The target is a Nudix hydrolase domain-containing protein from Clostridium.

Target sequence: MSNIKFCSIIIKDDFNNILISKRKGKKADEHLWYIFERKIKGRETPEKCANRAIKEDLKTIVFDLNQLCDLNVNEEETLRVFTGSLKEKITCGSNITTYKWISKDDLNDYTFANGELEKINAFFDTI

Starting minibinder sequence: NIPAPTKPADTPENQIAYLEYFLDVFKEDLAADEAAGDAEMARDDREMVEMIQDEIARLRAMLQ

Predicted structure:
């Protein structure tokens, strides 16, 4: 199959609201919203990468991790998109400035970084 | 070798089964990281192991 190099995790609740976040970064990007993502490192599987991403960004454990889809980043590299849920309180990790739960109907109220809305639409198109 | 869980993690029992699977995964990787001398990966794996162990203990206490 493809060469999976990245993972993204759409965190959802029982009502299919999703968790979006803002990242620390340049002032030009302060308005942009993201879902959680990490580059796979070492020999970790995409599932381990997803667990690490949520541990680092939200300081908690992700549950019910399921593969949603794979997206091509370029001709050789693939990003695996997961869904998952949280059972415990979250705390922003060092690279996250804020988070927000949003519904599908709220999507137009937010500006997403390039490529993020494709992941989000993939989720809402399956439910 | 603990098989991957197939049930949703909607009860404390199912949450424990889910966590035990990943605990085994991270413990195996921690041992491999230490053997390879990969201090950064070993630290990440150890933190994950400790977090999972704490959550299992919390859930088991709820079931008493």
């Amino acid at each position: 199959m493809s060469n999976i190099k990245f993972c993204s995790i759409i965190i959802k609740d029982d009502f299919n609201n999703i968790l979006i976040s803002k990242r620390k970064g340049k002032k030009a990007d302060e308005h942009l919203w993201y879902i959680f993502e990490r580059k796979i490192k070492g020999r970790e599987t995409p599932e381990k990468c997803a667990n690490r991403a949520i541990k680092e960004d939200l300081k908690t454990i992700v549950f019910d991790l399921n593969q949603l889809c794979d997206l091509n980043v370029n001709e050789e590299e693939t990003l695996r998109v997961f869904t998952g849920s949280l059972k415990e309180k979250i705390t922003c990790g060092s690279n996250i400035t804020t988070y927000k739960w949003i519904s599908k109907d709220d999507l137009n109220d937010y500006t997403f970084a390039n490529g993020e809305l494709e992941k989000i639409n993939a989720f809402f198109d399956t439910i | 070798n603990i098989p991957a869980p197939t049930k949703p993690a909607d009860t404390p029992e199912n949450q424990i089964a889910y966590l035990e699977y990943f605990l085994d995964v991270f413990k195996e990787d921690l041992a491999a990281d230490e053997a390879a001398g990969d201090a950064e990966m070993a630290r990440d794996d150890r933190e994950m192991v400790e977090m999972i162990q704490d959550e299992i203990a919390r859930l088991r206490a709820m079931l008493q």

All structures and binding outcomes described here are computed predictions, not measurements.

## Mutant 1: M51I

Met51, on the binder's second helix, lies against the target's Lys55, Lys59, Thr60 and Ile61. What happens when a shorter, branched isoleucine takes its place?

Result: M51I is predicted to impair binding, so the starting sequence remains the working design. Ile51 still reaches target Lys55 and Ile61 but misses Lys59 and Thr60, and binder Met48 loses touch with target Asn51. Methionine's length and flexibility probably let it cover more of this surface.

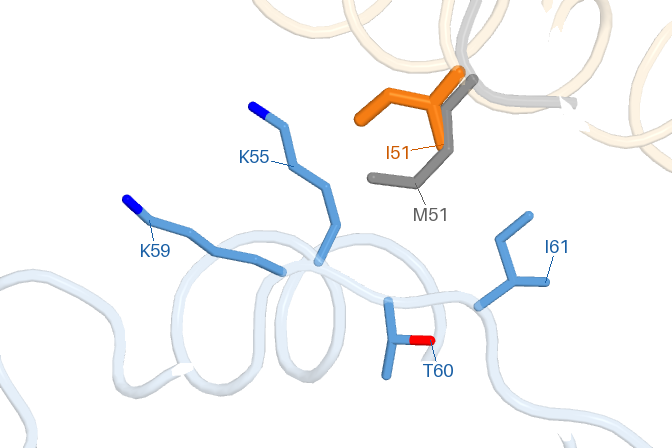
M51I, with the old side chain in gray, the new one in orange, and target Lys55, Lys59, Thr60 and Ile61 in blue. The close-ups each come from a single predicted structure, whose polar contacts are dashed; the text goes by what most predictions agree on, which may be fewer bonds.

## Mutant 2: Y18K

On the binder's first helix, Tyr18 rests on target Phe63 and hydrogen bonds to the backbone of target Val62. How does lysine fare here?

Result: The mutation is predicted to destabilize the complex severely, and Tyr18 stays. No reliable bound arrangement emerges, so the new contacts are unknown. A flexible, charged chain is likely a poor substitute for a ring beside the target's phenylalanine.

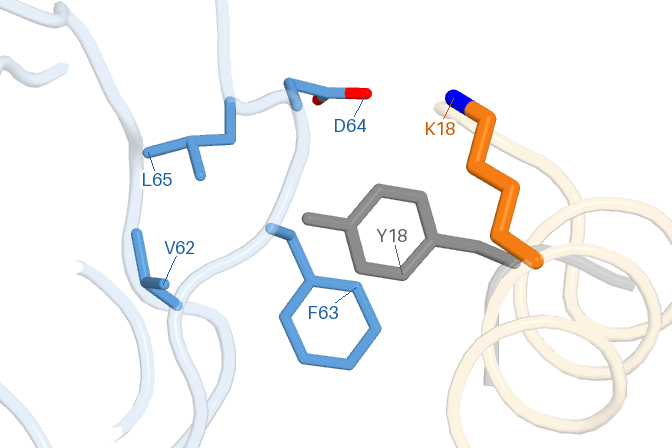
Y18K, overlaid on the working design's pose, with target Val62, Phe63, Asp64 and Leu65.

## Mutant 3: A9Y

Ala9 sits in the binder's opening loop, touching target Phe63 while its backbone hydrogen bonds to target Asp64. What does a tyrosine do in this spot?

Result: Tyrosine is predicted to impair binding and is not kept. Both of alanine's contacts disappear, Tyr9 only grazes target Lys87, and binder Met48 parts from target Asn51. The ring may be too large to let the loop settle close to the target.

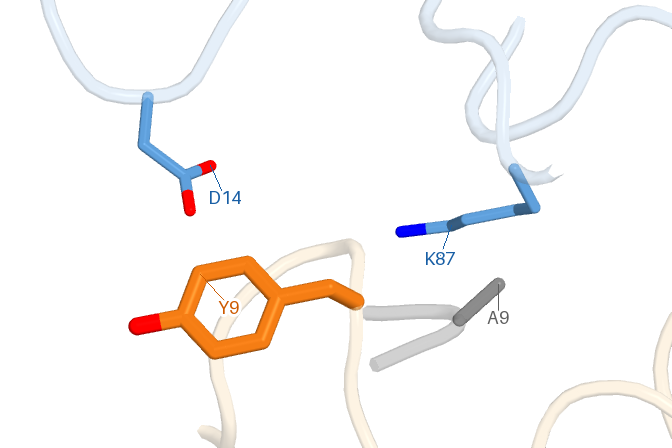
A9Y, with the earlier binder overlaid on the new pose, near target Asp14 and Lys87.

## Mutant 4: E40D

Glu40, on the binder's second helix, forms a salt bridge with target Lys41. Aspartate carries the same charge on a chain one carbon shorter, so does the length matter?

Result: Predicted binding is essentially unchanged, and the working design keeps Glu40. Asp40 has no lasting contact with the target, which suggests that the salt bridge contributes little.

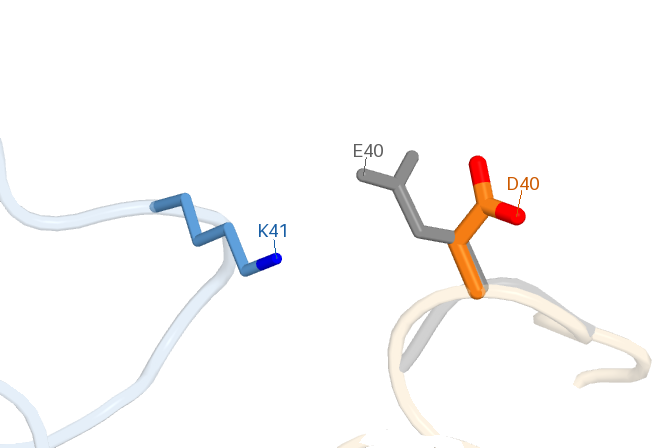
E40D beside target Lys41.

## Mutant 5: D44F

One helical turn along, binder Asp44 pairs with target Lys41 and also lies near the negatively charged target Glu56. What comes of trading this acid for phenylalanine?

Result: D44F is predicted to stabilize the complex and enters the working design. Phe44 lies against target Lys48, Arg52 and Lys55, and binder Asp33 gains a salt bridge to target Lys48. Binder Met48 and Glu55 lose their contacts with target Asn51 and Ile61, respectively. Lysine and arginine have long hydrocarbon stems that can cradle a ring, so the gain plausibly reflects new packing, relief of charge repulsion, or both.

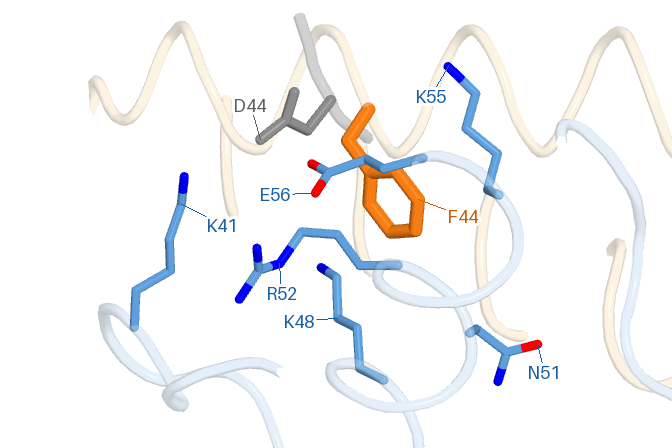
D44F among target Lys41, Lys48, Asn51, Arg52, Lys55 and Glu56.

## Mutant 6: E47R

Binder Glu47, also on the second helix, makes a salt bridge with target Lys55. How does the complex respond to arginine here?

Result: Reversing the charge is predicted to impair binding greatly, so Glu47 is retained. The mutant cannot be placed on the target with any confidence. Arginine probably turns an attraction into a repulsion, facing a target helix already rich in positive charge.

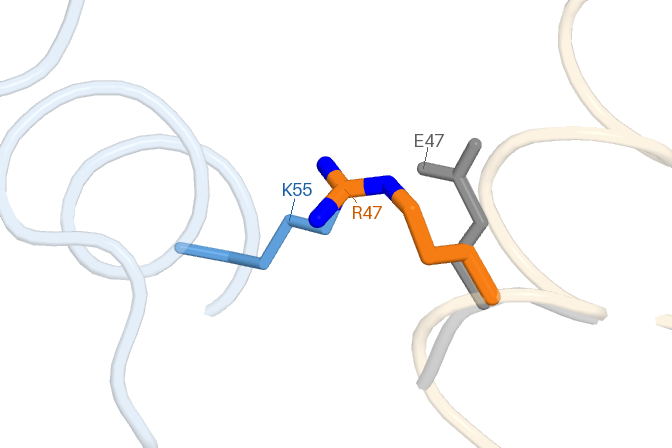
E47R, overlaid on the working design's pose, with target Lys55.

## Mutant 7: M48W

Next door, binder Met48 leans on the same target Lys55. What is the effect of tryptophan, with its broader hydrophobic surface?

Result: M48W is predicted to destabilize the complex sharply and is set aside. Without a trustworthy bound structure, there are no new contacts to read. One possible explanation is that the rigid double ring cannot fit a space that methionine bends into.

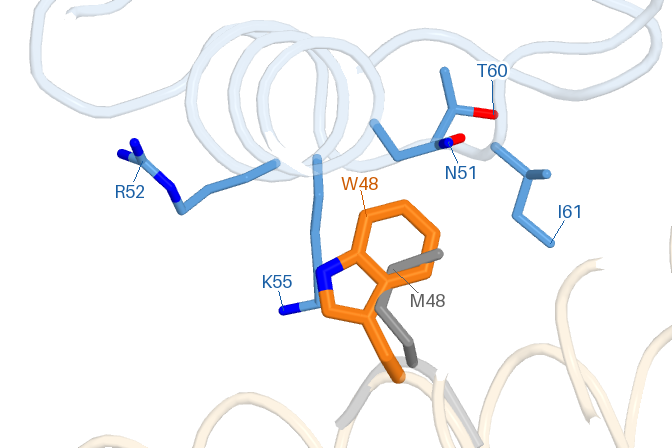
M48W with target Asn51, Arg52, Lys55, Thr60 and Ile61.

## Mutant 8: E55S

Farther along the second helix, binder Glu55 touches another acid, target Glu88. What changes with a small, neutral serine?

Result: Serine is predicted to improve binding, and E55S joins D44F in the working design. Ser55 forms a hydrogen bond to target Glu88. The likeliest source of the benefit is that two negative charges are no longer pressed together.

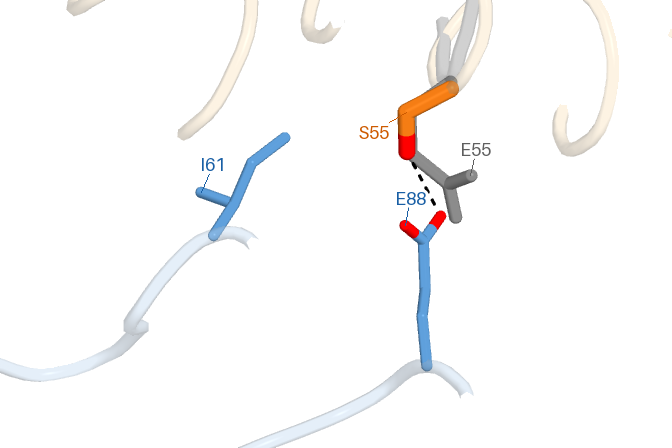
E55S near target Ile61 and Glu88.

## Mutant 9: F22L

Phe22, on the binder's first helix, only brushes target Asn51. Does it make a difference if the ring becomes a leucine?

Result: The swap is predicted to stabilize the complex and is carried forward. Leu22 makes light contact with target Asn51 and Ile61, while binder Tyr18 loses its hydrogen bond to the backbone of target Val62. These contacts do not readily explain the gain.

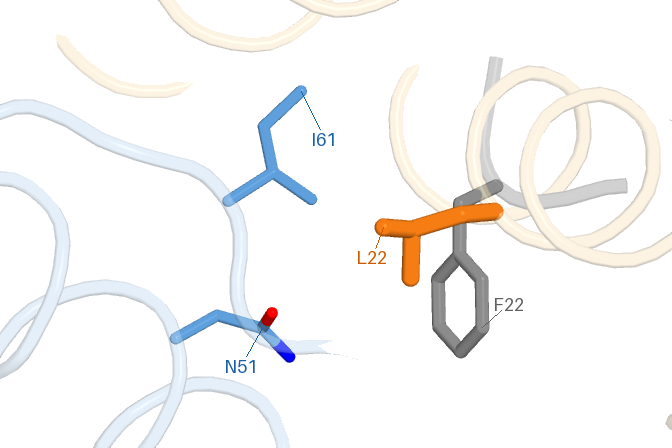
F22L with target Asn51 and Ile61.

## Mutant 10: M41Q

Early in the second helix, binder Met41 rests against Lys41 and Glu44 in a target loop. How does glutamine, similar in size but polar, compare?

Result: The complex is predicted to be about as stable as before, and Met41 stays. Gln41 gives up the packing and hydrogen bonds to target Lys48, perhaps an even trade.

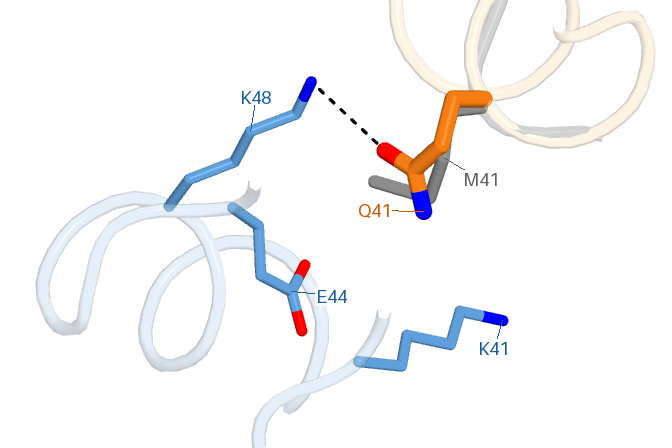
M41Q near target Lys41, Glu44 and Lys48.

## Mutant 11: A4K

Ala4, in the binder's opening loop, makes no consistent contact with the target. What follows from putting a long, positively charged lysine there?

Result: A4K is predicted to improve binding and becomes part of the working design. Lys4 hydrogen bonds to target Asn66 and to the backbone of target Leu65, although binder Met41 loses contact with target Glu44. Lysine seems to reach polar groups that alanine cannot, giving the loop another anchor.

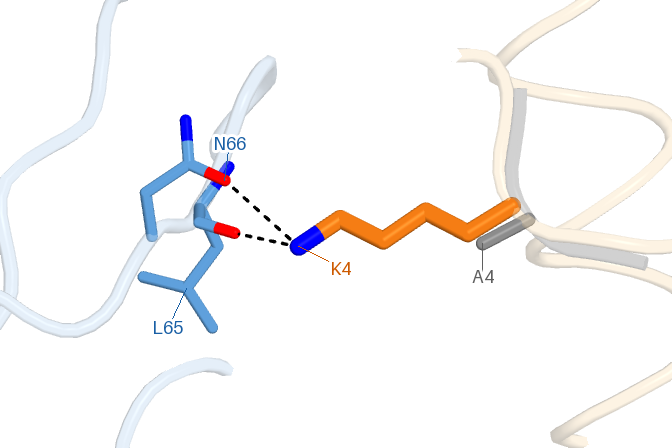
A4K beside target Leu65 and Asn66.

## Mutant 12: S55N

Binder Ser55 currently hydrogen bonds to target Glu88. What does the larger, still neutral asparagine do there?

Result: Little changes in predicted binding, so serine remains. Asn55 sits against target Glu88 without the hydrogen bond. This supports the idea that avoiding a negative charge here matters more than making that particular bond.

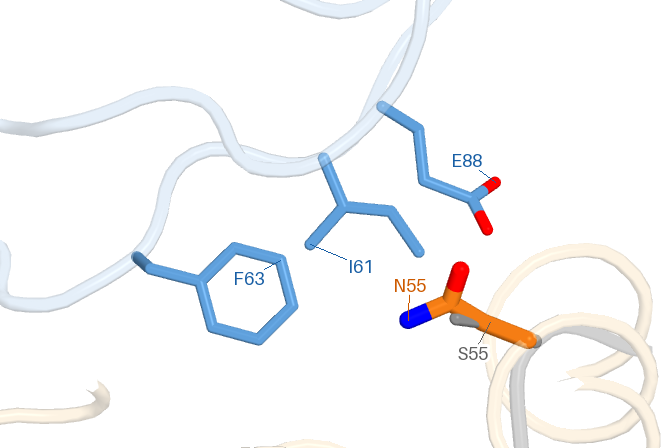
S55N with target Ile61, Phe63 and Glu88.

## Mutant 13: D45A

Asp45, on the binder's second helix, forms a salt bridge with target Lys48. What happens when it is trimmed to alanine?

Result: The mutation is predicted to be roughly neutral and is not adopted. Ala45 has no persistent partner on the target. Binder Asp29 and Asp33 also pair with target Lys48, which may make this acid dispensable.

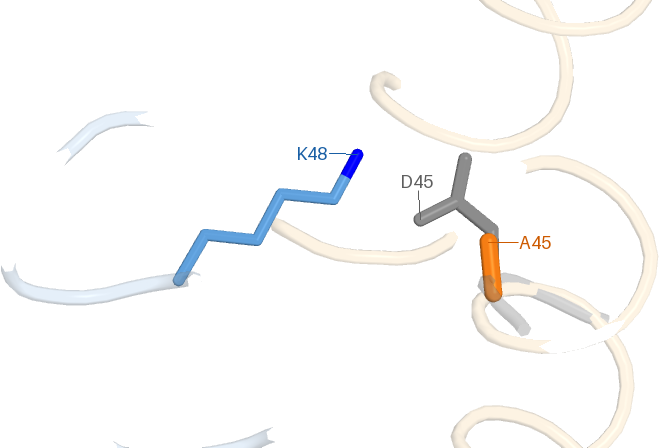
D45A beside target Lys48.

## Mutant 14: F44Y

Binder Phe44 lies across target Lys48, Arg52 and Lys55. Does adding a hydroxyl group, to make tyrosine, alter the picture?

Result: Predicted stability holds about level, and the working design keeps Phe44. Tyr44 covers the same residues and adds a hydrogen bond to the backbone of target Arg52, while binder Met41 comes away from target Lys41. The uncharged ring that both residues share appears to be what counts.

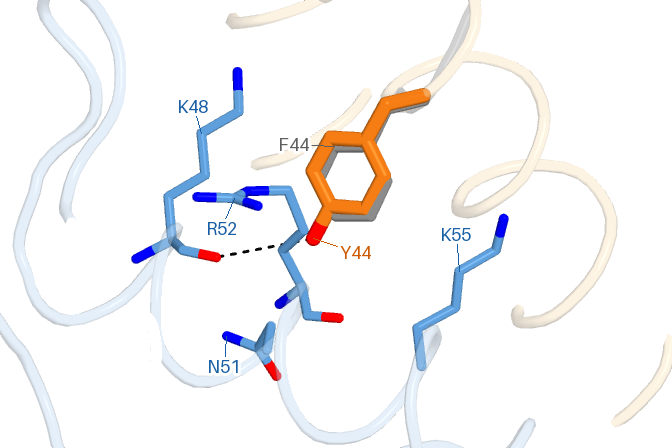
F44Y among target Lys48, Asn51, Arg52 and Lys55.

## Mutant 15: Y18N

In the working design, binder Tyr18 now contacts target Phe63 and Asp64 and hydrogen bonds to the target backbone at Asp64 and Leu65. How does asparagine, a smaller polar residue, perform?

Result: Y18N is predicted to destabilize the complex and is dropped. Asn18 keeps only the contact with target Phe63, and binder Lys4 loses its hydrogen bonds to target Leu65 and Asn66. Tyrosine probably supplies a combination of flat surface and reach that neither asparagine nor lysine matches, and it may also help position the binder's loop.

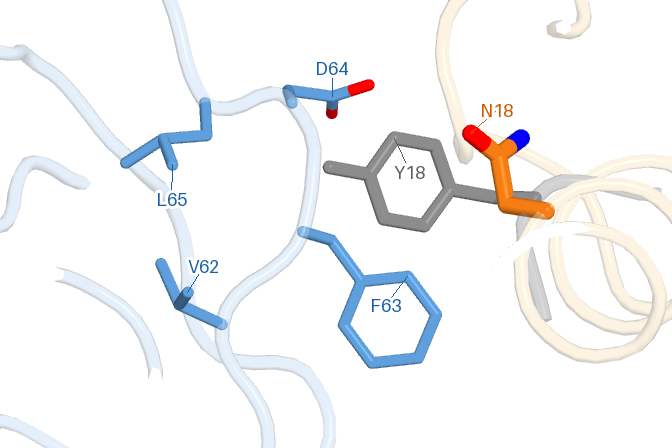
Y18N with target Val62, Phe63, Asp64 and Leu65.

## Mutant 16: K4I

Binder Lys4 hydrogen bonds to target Asn66 and the backbone of target Leu65. What if this loop position holds a hydrophobic isoleucine?

Result: Isoleucine is predicted to impair binding, so Lys4 stays. Ile4 finds no stable contact, and binder Tyr18 loses its hydrogen bond to the backbone of target Asp64. Like alanine, isoleucine has no side-chain hydrogen bond donor, which is probably why both trail lysine.

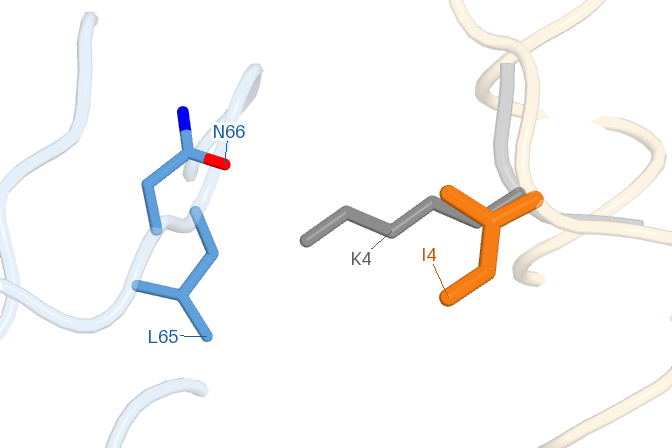
K4I beside target Leu65 and Asn66.

## Mutant 17: Q15M

Gln15, near the start of the binder's first helix, lies against target Phe63 and Lys87. How does a nonpolar methionine compare?

Result: No appreciable shift in binding is predicted, and Gln15 is retained. Met15 touches the same target residues, suggesting that this contact depends more on side-chain shape than on polarity.

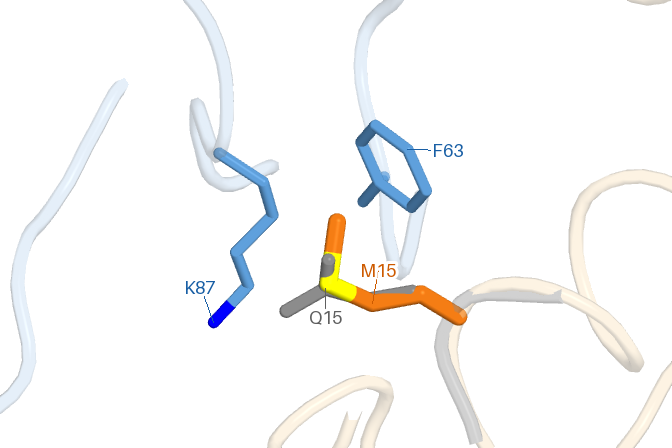
Q15M with target Phe63 and Lys87.

## Mutant 18: M41Q

With Lys4 in the working design, binder Met41 touches only target Lys41. What does glutamine do in this setting?

Result: Once again the mutation is predicted to leave binding about the same, and Met41 stays. Gln41 hydrogen bonds to target Lys48 as before. Elsewhere, binder Tyr18 loses its bond to the backbone of target Asp64, and binder Ile52 loses contact with target Ile61. Position 41 seems to accept either residue.

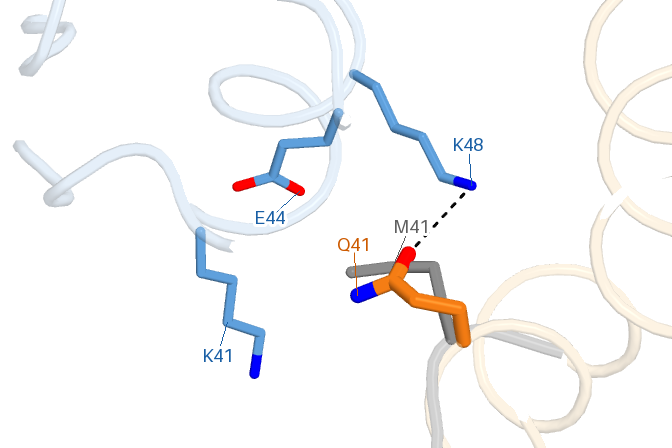
M41Q with target Lys41, Glu44 and Lys48.

## The final design

The top-ranked variant in the series carries A4K/F22L/D44F/E55S. Together these mutations are predicted to improve binding greatly over the starting design, and the interface is modelled with confidence.

Final sequence: NIPKPTKPADTPENQIAYLEYLLDVFKEDLAADEAAGDAEMARFDREMVEMIQDSIARLRAMLQ

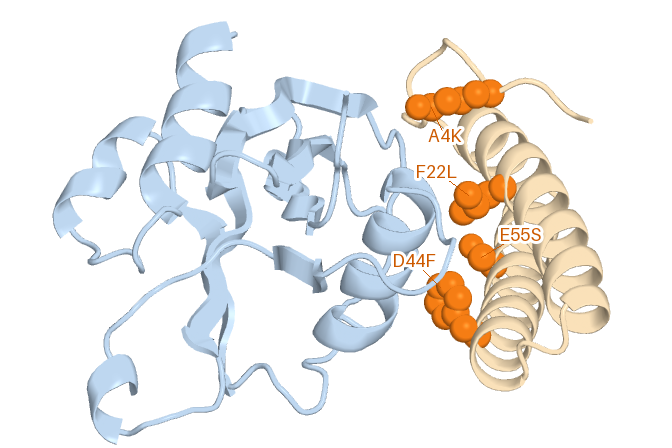
The whole final complex, with the target in pale blue, the binder in pale orange, and side chains that differ from the start as orange spheres.

## What this target wants from a binder

Along the target helix bearing Lys48, Arg52 and Lys55, the predictions favor nonpolar packing against the side-chain stems and acids near the charged tips. On the binder, that means phenylalanine or tyrosine at 44, glutamate at 47, and flexible methionines at 48 and 51.

Along the target stretch from Ile61 to Asn66, they favor a small residue at binder position 9, tyrosine at 18, and a long hydrogen bond donor such as lysine at 4. Leucine is preferred to phenylalanine at 22, for unclear reasons. Opposite target Glu88, binder position 55 does better with a neutral serine or asparagine than with glutamate.

Binder positions 15, 40, 41 and 45 tolerate the substitutions tried, so a modelled salt bridge is not always an important one. Binder Leu19, Phe26, Asp29, Asp33, Ile52 and Arg58 also contact the target, but their importance is untested.

The predictions argue most strongly against arginine at binder position 47, tryptophan at 48 and lysine at 18. They also disfavor acids at 44 and 55, a bulky ring at 9, asparagine at 18, and isoleucine at 4 or 51.